Side-chain recognition between a minibinder and an L,D-transpeptidase

Target L,D-transpeptidase: MTGRAMCVDKTTRKLTWVINGVPQYSFEVRFGSKELPTREGTFSVQSKSRDHVSTLYHTPMPFAMFFSGGQAVHYSPDFAANGYNGASHGCVNVRNKALVTKLFNESRIGDKVIVYRS

Starting 73-residue minibinder: MTVAEAKKVARKVLGKEGKNIKSVLESLRYVYVIYKAKDSKGKPVHRALKIAQDNPDKFEKIDWDDQKYPHYQ

A model of the two together, with the target as the first chain:
């Protein structure tokens, strides 16, 4: 893999930040339910918002990195509190606040977001 | 354009509604300052001030839907 990518694996439930094929760090993620699934495919970061609030669900989405419609990688206090005992509405939830903050600061519009099952 | 600059433009342009800023979304060509407003029937809605990254005087008010707007710019 060349370039800059967030490799999001729905099987292992990990996001790995990769630069020129070299993994930089990984952290746990949680996905949408079967009814509101996180989309799979090759996307890019389209927009970013440090302190986003969902206009649909009225919930905070800190460090949001949007890749497909309203679906974003973001910090989730609910995931931090409840773990995998719940689901998102399609977003890629992160519970490691420090690492998603680091990723937010390092990532750029156009970086790839690859969502797959290994 | 910085988030602080975008908020400053929005506070100036939006008058009273500029006190209701909810978030700032940065894309390649635009910055969107998302705020709470009311439609013609008084129902709560979200809108954004869409500001060109390279020209703070070039902006427009748009209806906001999280699922549509980040994709289309």

The site comprised a target strand, Q46 to S49, the loop following it and nearby surfaces. At the start, the binder's first strand formed hydrogen bonds with target K48 and S49, while binder H46, W64 and D66 gathered around target T55. All structures and binding outcomes here were computed, not measured. Each edit was made on the best design so far, called the parent.

In round 1, L25I was predicted to boost binding and was kept. Leucine, in the binder's first strand, had rested against target S47 and F66, whereas isoleucine lay against target H52. Isoleucine branches close to the backbone and favors strands, so both its shape and its conformational preference may have helped.

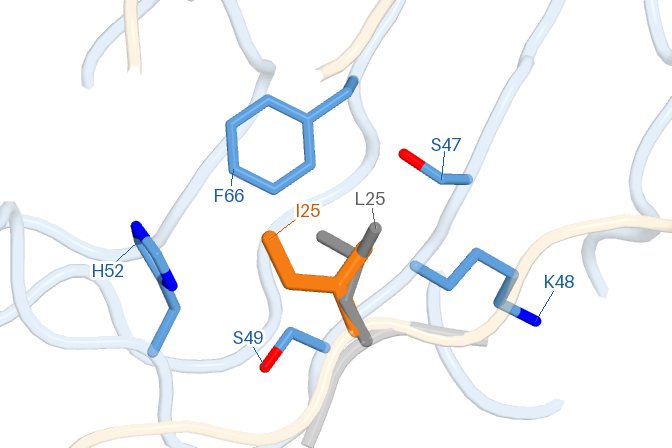
L25I is shown with the old side chain in gray, the new in orange, and target S47, K48, S49, H52 and F66 in blue. In every panel, a dashed line is a polar contact in that particular model; the discussion ignores those that don't recur across predictions.

In round 2, S27F ranked far lower and was discarded. The loop serine had only grazed target Q46, S47 and I109, and with phenylalanine the binder could not be placed reliably. A large ring may have lacked room there, although no dependable contacts were available to confirm this.

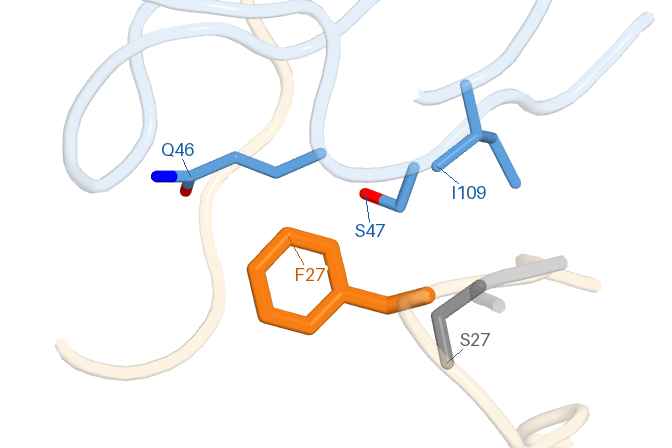
The S27F variant is laid onto the parent's pose beside target Q46, S47 and I109.

K22N, in round 3, came out ahead in the prediction and joined the parent. The first-strand lysine had hardly met target D51 and V53. Asparagine formed a hydrogen bond to the V53 backbone, suggesting that a short amide suited this spot better than a long, flexible cation. Binder S23 and V24 also gained contacts with target D51.

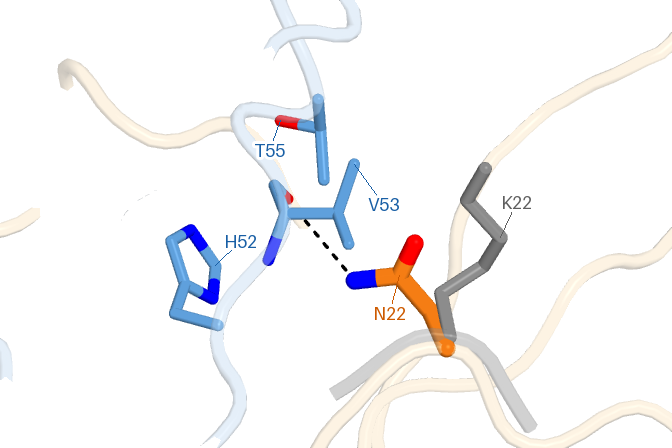
K22N is shown with target H52, V53 and T55.

Round 4 tried Q67R, which left predicted binding about the same and was not kept. Both loop residues leaned on target L56, and the added charge found no partner. Binder S23 and V24 lost their contacts with target D51, which suggested that these mattered little.

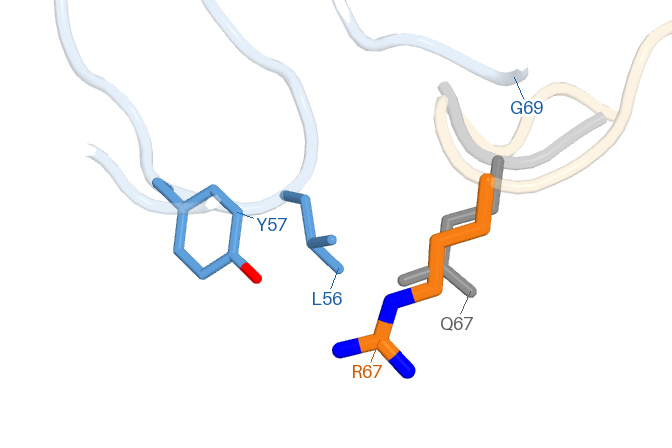
Q67R appears beside target L56, Y57 and G69.

V24I ranked level with the parent in round 5, so valine stayed. This strand position kept its backbone hydrogen bond to target S49, while both it and binder S23 let go of target D51. A residue that engaged through its main chain probably had little use for an extra carbon.

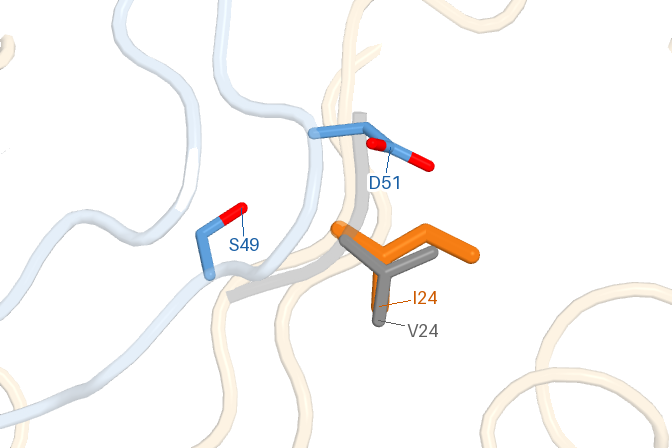
V24I is drawn with target S49 and D51.

In round 6, H71D was predicted to bind more tightly and became the parent. The histidine, in the binder's C-terminal loop, had made no lasting target contact. Aspartate nestled against target H52, S54, T55 and F66, forming hydrogen bonds with the first three and with the backbone of target T55 and L56. Its own backbone also bonded to S54. A short carboxylate can accept hydrogen bonds from several directions, which plausibly suited this cluster of donors.

The neighbors adjusted too: binder P70 settled against target G70, and binder Y72 against target L56 and H89. The gain came despite the loss of the contacts with target D51 and of the hydrogen bond from binder D66 to target T55.

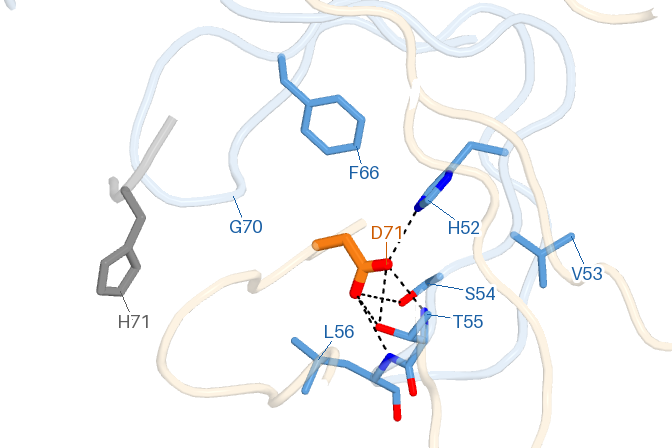
H71D is shown with the old binder laid onto the new pose, among target H52, S54, T55, L56 and F66.

P70S, in round 7, was predicted to diminish binding and was dropped. Proline had lain against target G70, while serine touched target L56 and bonded to the backbone of target T55. Binder D66 regained T55, but binder D71 lost its hold on target H52. The rigid proline may have shaped the loop so as to position the adjacent aspartate.

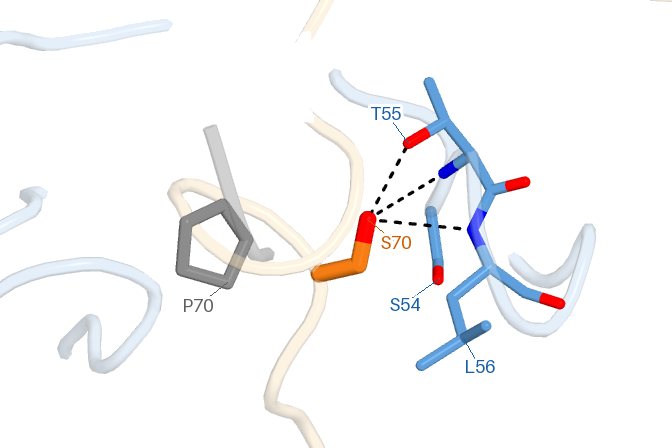
P70S is shown with the old binder laid onto the new pose, near target S54, T55 and L56.

Round 8 brought Q73R, which made no appreciable difference to the prediction and was set aside. Like glutamine, the terminal arginine lay against target Y57, M61 and H89, bonded to target T59 and paired its backbone with that of H89. Binder D71 lost its packing against target H52 at no evident cost.

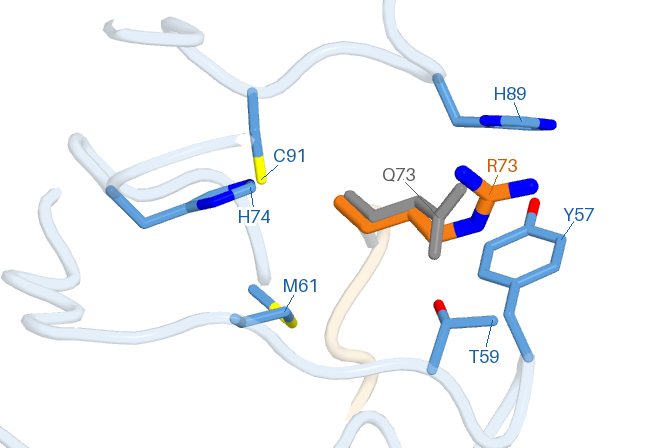
Q73R appears among target Y57, T59, M61 and H89.

Q73Y, in round 9, also ranked alongside the parent and was not adopted. Tyrosine kept the same neighbors and backbone pairing but exchanged the hydrogen bond to target T59 for packing, and binder Y72 reached target Y57. The terminal position seemed to accept quite different side chains that covered this surface.

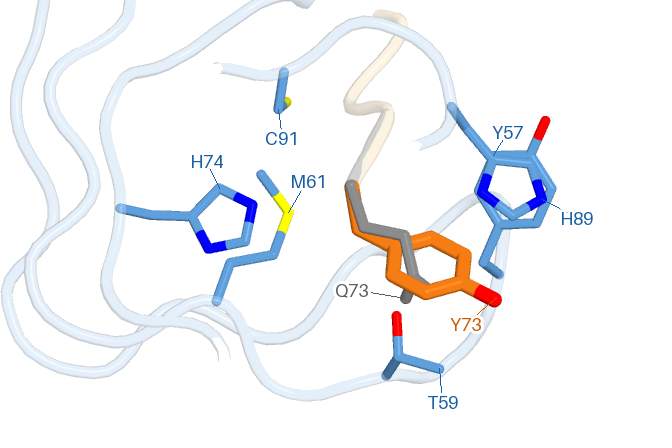
Q73Y is drawn with target Y57, T59, M61 and H89.

In round 10, E26D left the ranking essentially unchanged, and glutamate stayed. Either strand residue made a main-chain hydrogen bond with the backbone of target K48, an interaction that need not depend on side-chain length. Binder Q73 slipped off target Y57 without apparent penalty.

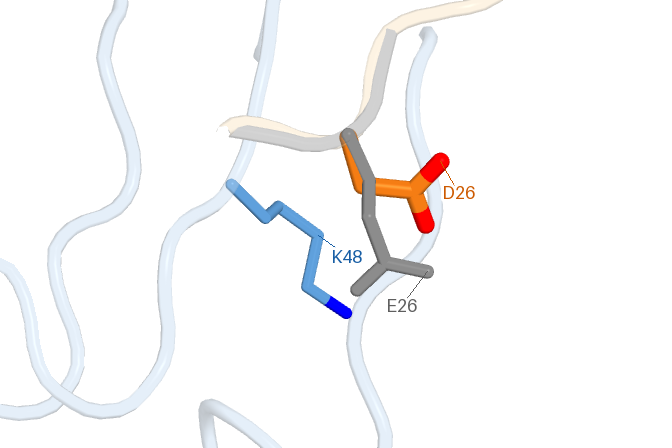
E26D is shown beside target K48.

D71M gave a poorer predicted binder in round 11 and was rejected. Methionine merely brushed target L56, Y57, G69 and G70, and the aspartate's hydrogen bonds disappeared. Renewed contact between binder D66 and target T55 did not compensate. A largely nonpolar chain was presumably unable to satisfy the donors of the target loop.

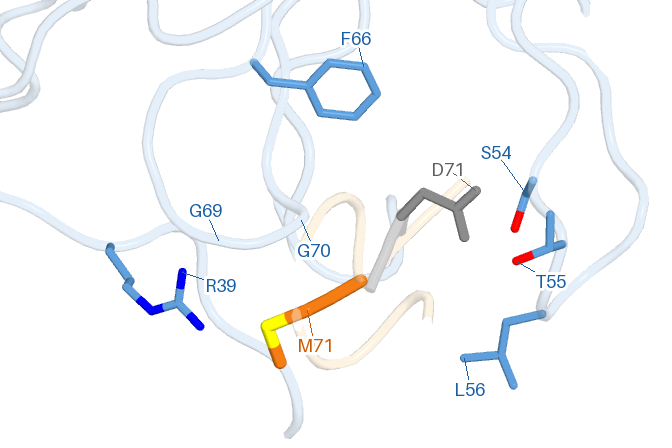
D71M appears with target S54, T55, L56, F66, G69 and G70.

In round 12, L28I was predicted to bind about as well as the parent and was passed over. Both isomers reached from a binder loop to target I109, so branching seemed unimportant to this hydrophobic contact. Binder Q73 again lost touch with target Y57.

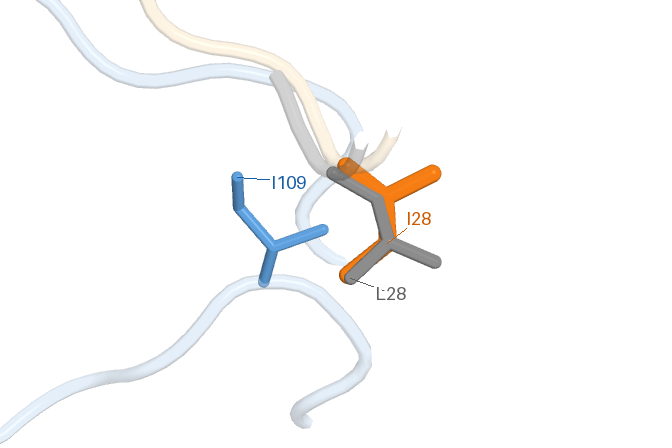
L28I is drawn beside target I109.

I34F came out far behind in the prediction in round 13 and was discarded. Isoleucine, in the binder's second strand, had scarcely reached target H52 and T55. Phenylalanine pressed on T55, as did binder D66, but binder N22 lost its bond to target V53, and binder S23 left target H52 for D51. The bulkier ring may have displaced the first strand from its partners.

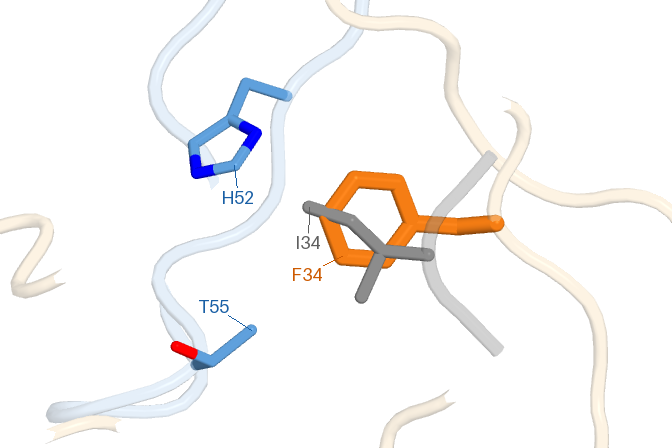
I34F is shown with target H52 and T55.

In round 14, D71E was predicted to bind more weakly, so aspartate remained. Glutamate preserved the bonds to target H52 and the T55 backbone but lost the rest of the network. Binder Y72 also lost its packing on target L56 and its backbone bond with target G70. Since the charge was the same, the extra methylene probably put the carboxylate out of register.

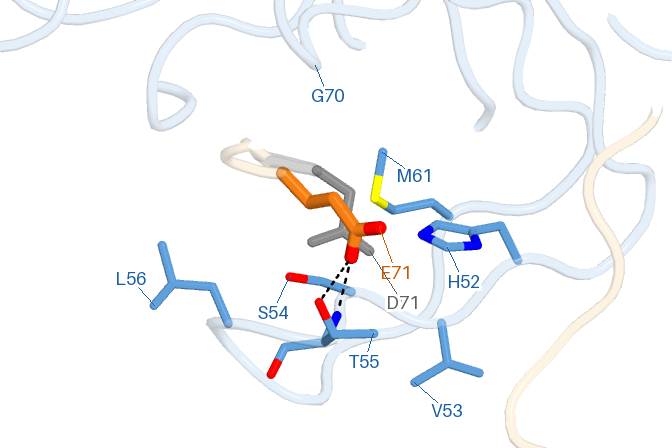
D71E appears among target H52, S54, T55, L56 and G70.

D66E, in round 15, had little effect on predicted binding and was not retained. Both loop residues rested on target L56, and no other contact changed. The lengthening that had been costly at binder position 71 was tolerated here, perhaps because this carboxylate had no hydrogen bonds with the target to preserve.

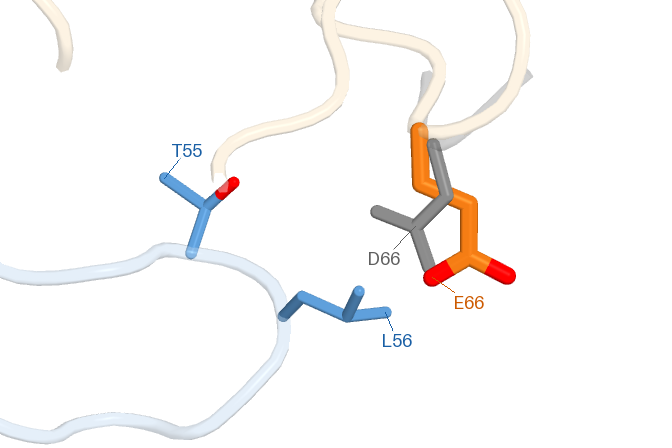
D66E is drawn with target T55 and L56.

Round 16 tested K7R, which ranked about even with the parent and was left out. Lysine, in the binder's first helix, had only skimmed target D51, whereas arginine formed a salt bridge with it. Binder Q73 meanwhile lost target Y57. Ion pairs at an interface's edge compete with water, which may explain the lack of benefit.

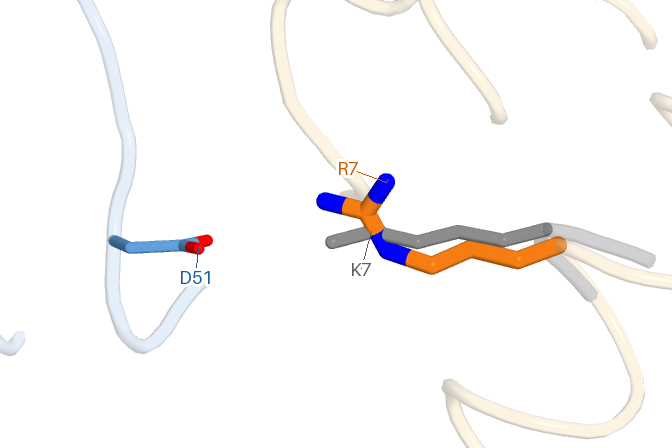
K7R is shown beside target D51.

L28M was neutral in the prediction in round 17, and leucine stayed. Methionine covered target I109 as leucine and isoleucine had, consistent with a hydrophobic contact that demanded no particular shape.

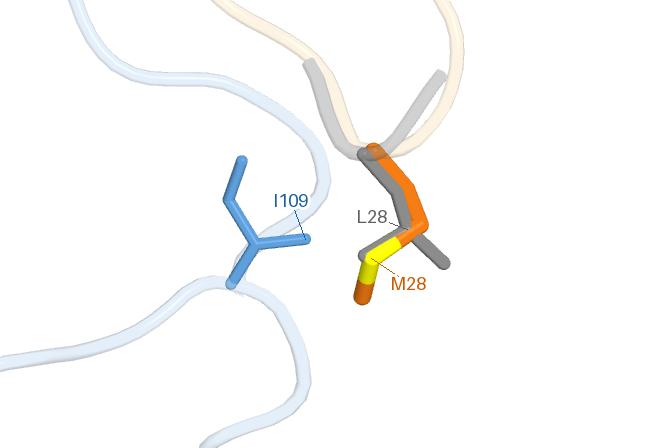
L28M appears next to target I109.

In round 18, I25H was a far poorer predicted binder and was rejected. Where isoleucine had simply leaned on target H52, histidine bonded to target S47 and H52 and touched S49 and F66, while binder W64 came away from target T55. The longer set of contacts did not explain so large a drop, though burying a polar ring may have been costly.

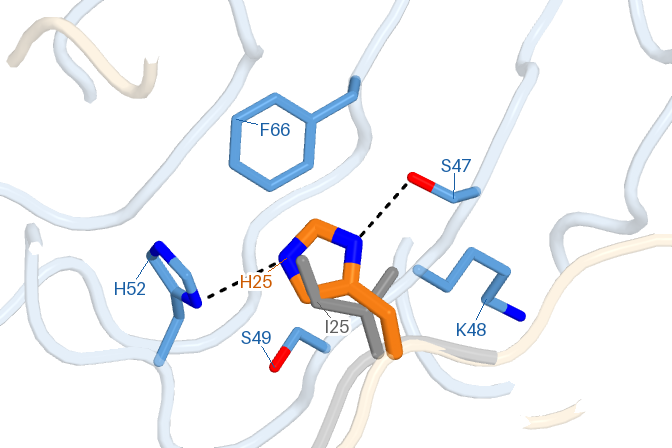
I25H is drawn among target S47, S49, H52 and F66.

I25Y ranked lower in round 19 and was not kept. Tyrosine gave up target H52, bonded to target S47 and lay against S47 and F66. Leucine, histidine and tyrosine had all reached those two residues and all trailed isoleucine, which suggested that a compact fit in the strand counted for more than reach.

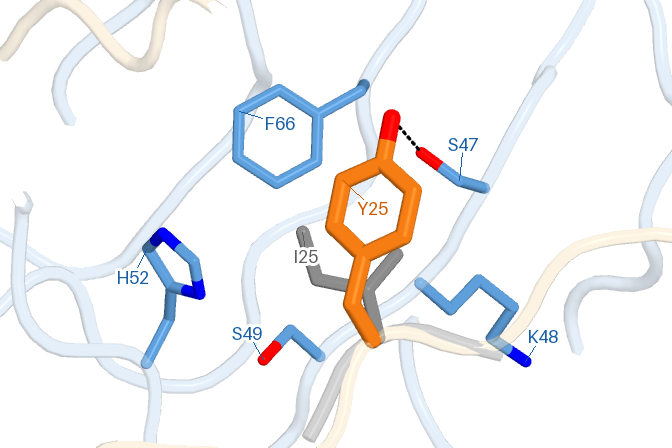
I25Y is shown with target S47, H52 and F66.

The best design overall carried K22N/L25I/H71D. It ranked far higher than the starting design, and its interface was predicted with confidence.

Final sequence: MTVAEAKKVARKVLGKEGKNINSVIESLRYVYVIYKAKDSKGKPVHRALKIAQDNPDKFEKIDWDDQKYPDYQ

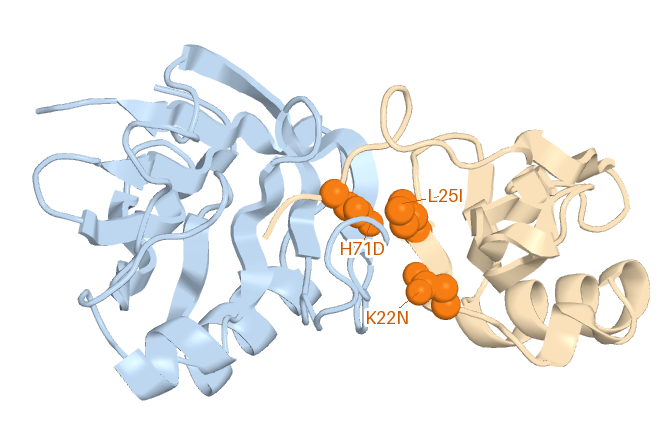
The final complex is shown with the target in pale blue, the binder in pale orange and the K22N/L25I/H71D side chains as orange spheres.

The predictions favored a binder that held this target with two segments. In the first strand, they preferred a short amide at position 22 for the backbone of target V53 and a compact, beta-branched hydrophobe at 25 against target H52, while binder positions 24 and 26 bonded through their main chains. In the C-terminal loop, they favored aspartate at 71, with the length and polarity to engage target H52, S54, T55 and L56, preceded by proline at 70. Binder Y72 and Q73 extended the interface through backbone bonds to target G70 and H89.

Binder position 28 accepted each aliphatic or thioether side chain tried, and position 73 accepted glutamine, arginine or tyrosine. Arginine at 7 or 67 offered no predicted advantage. The changes to avoid, by these predictions, were aromatic rings at binder positions 25, 27 and 34, serine in place of the proline at 70, and a longer or nonpolar side chain at 71, even where such edits created new contacts.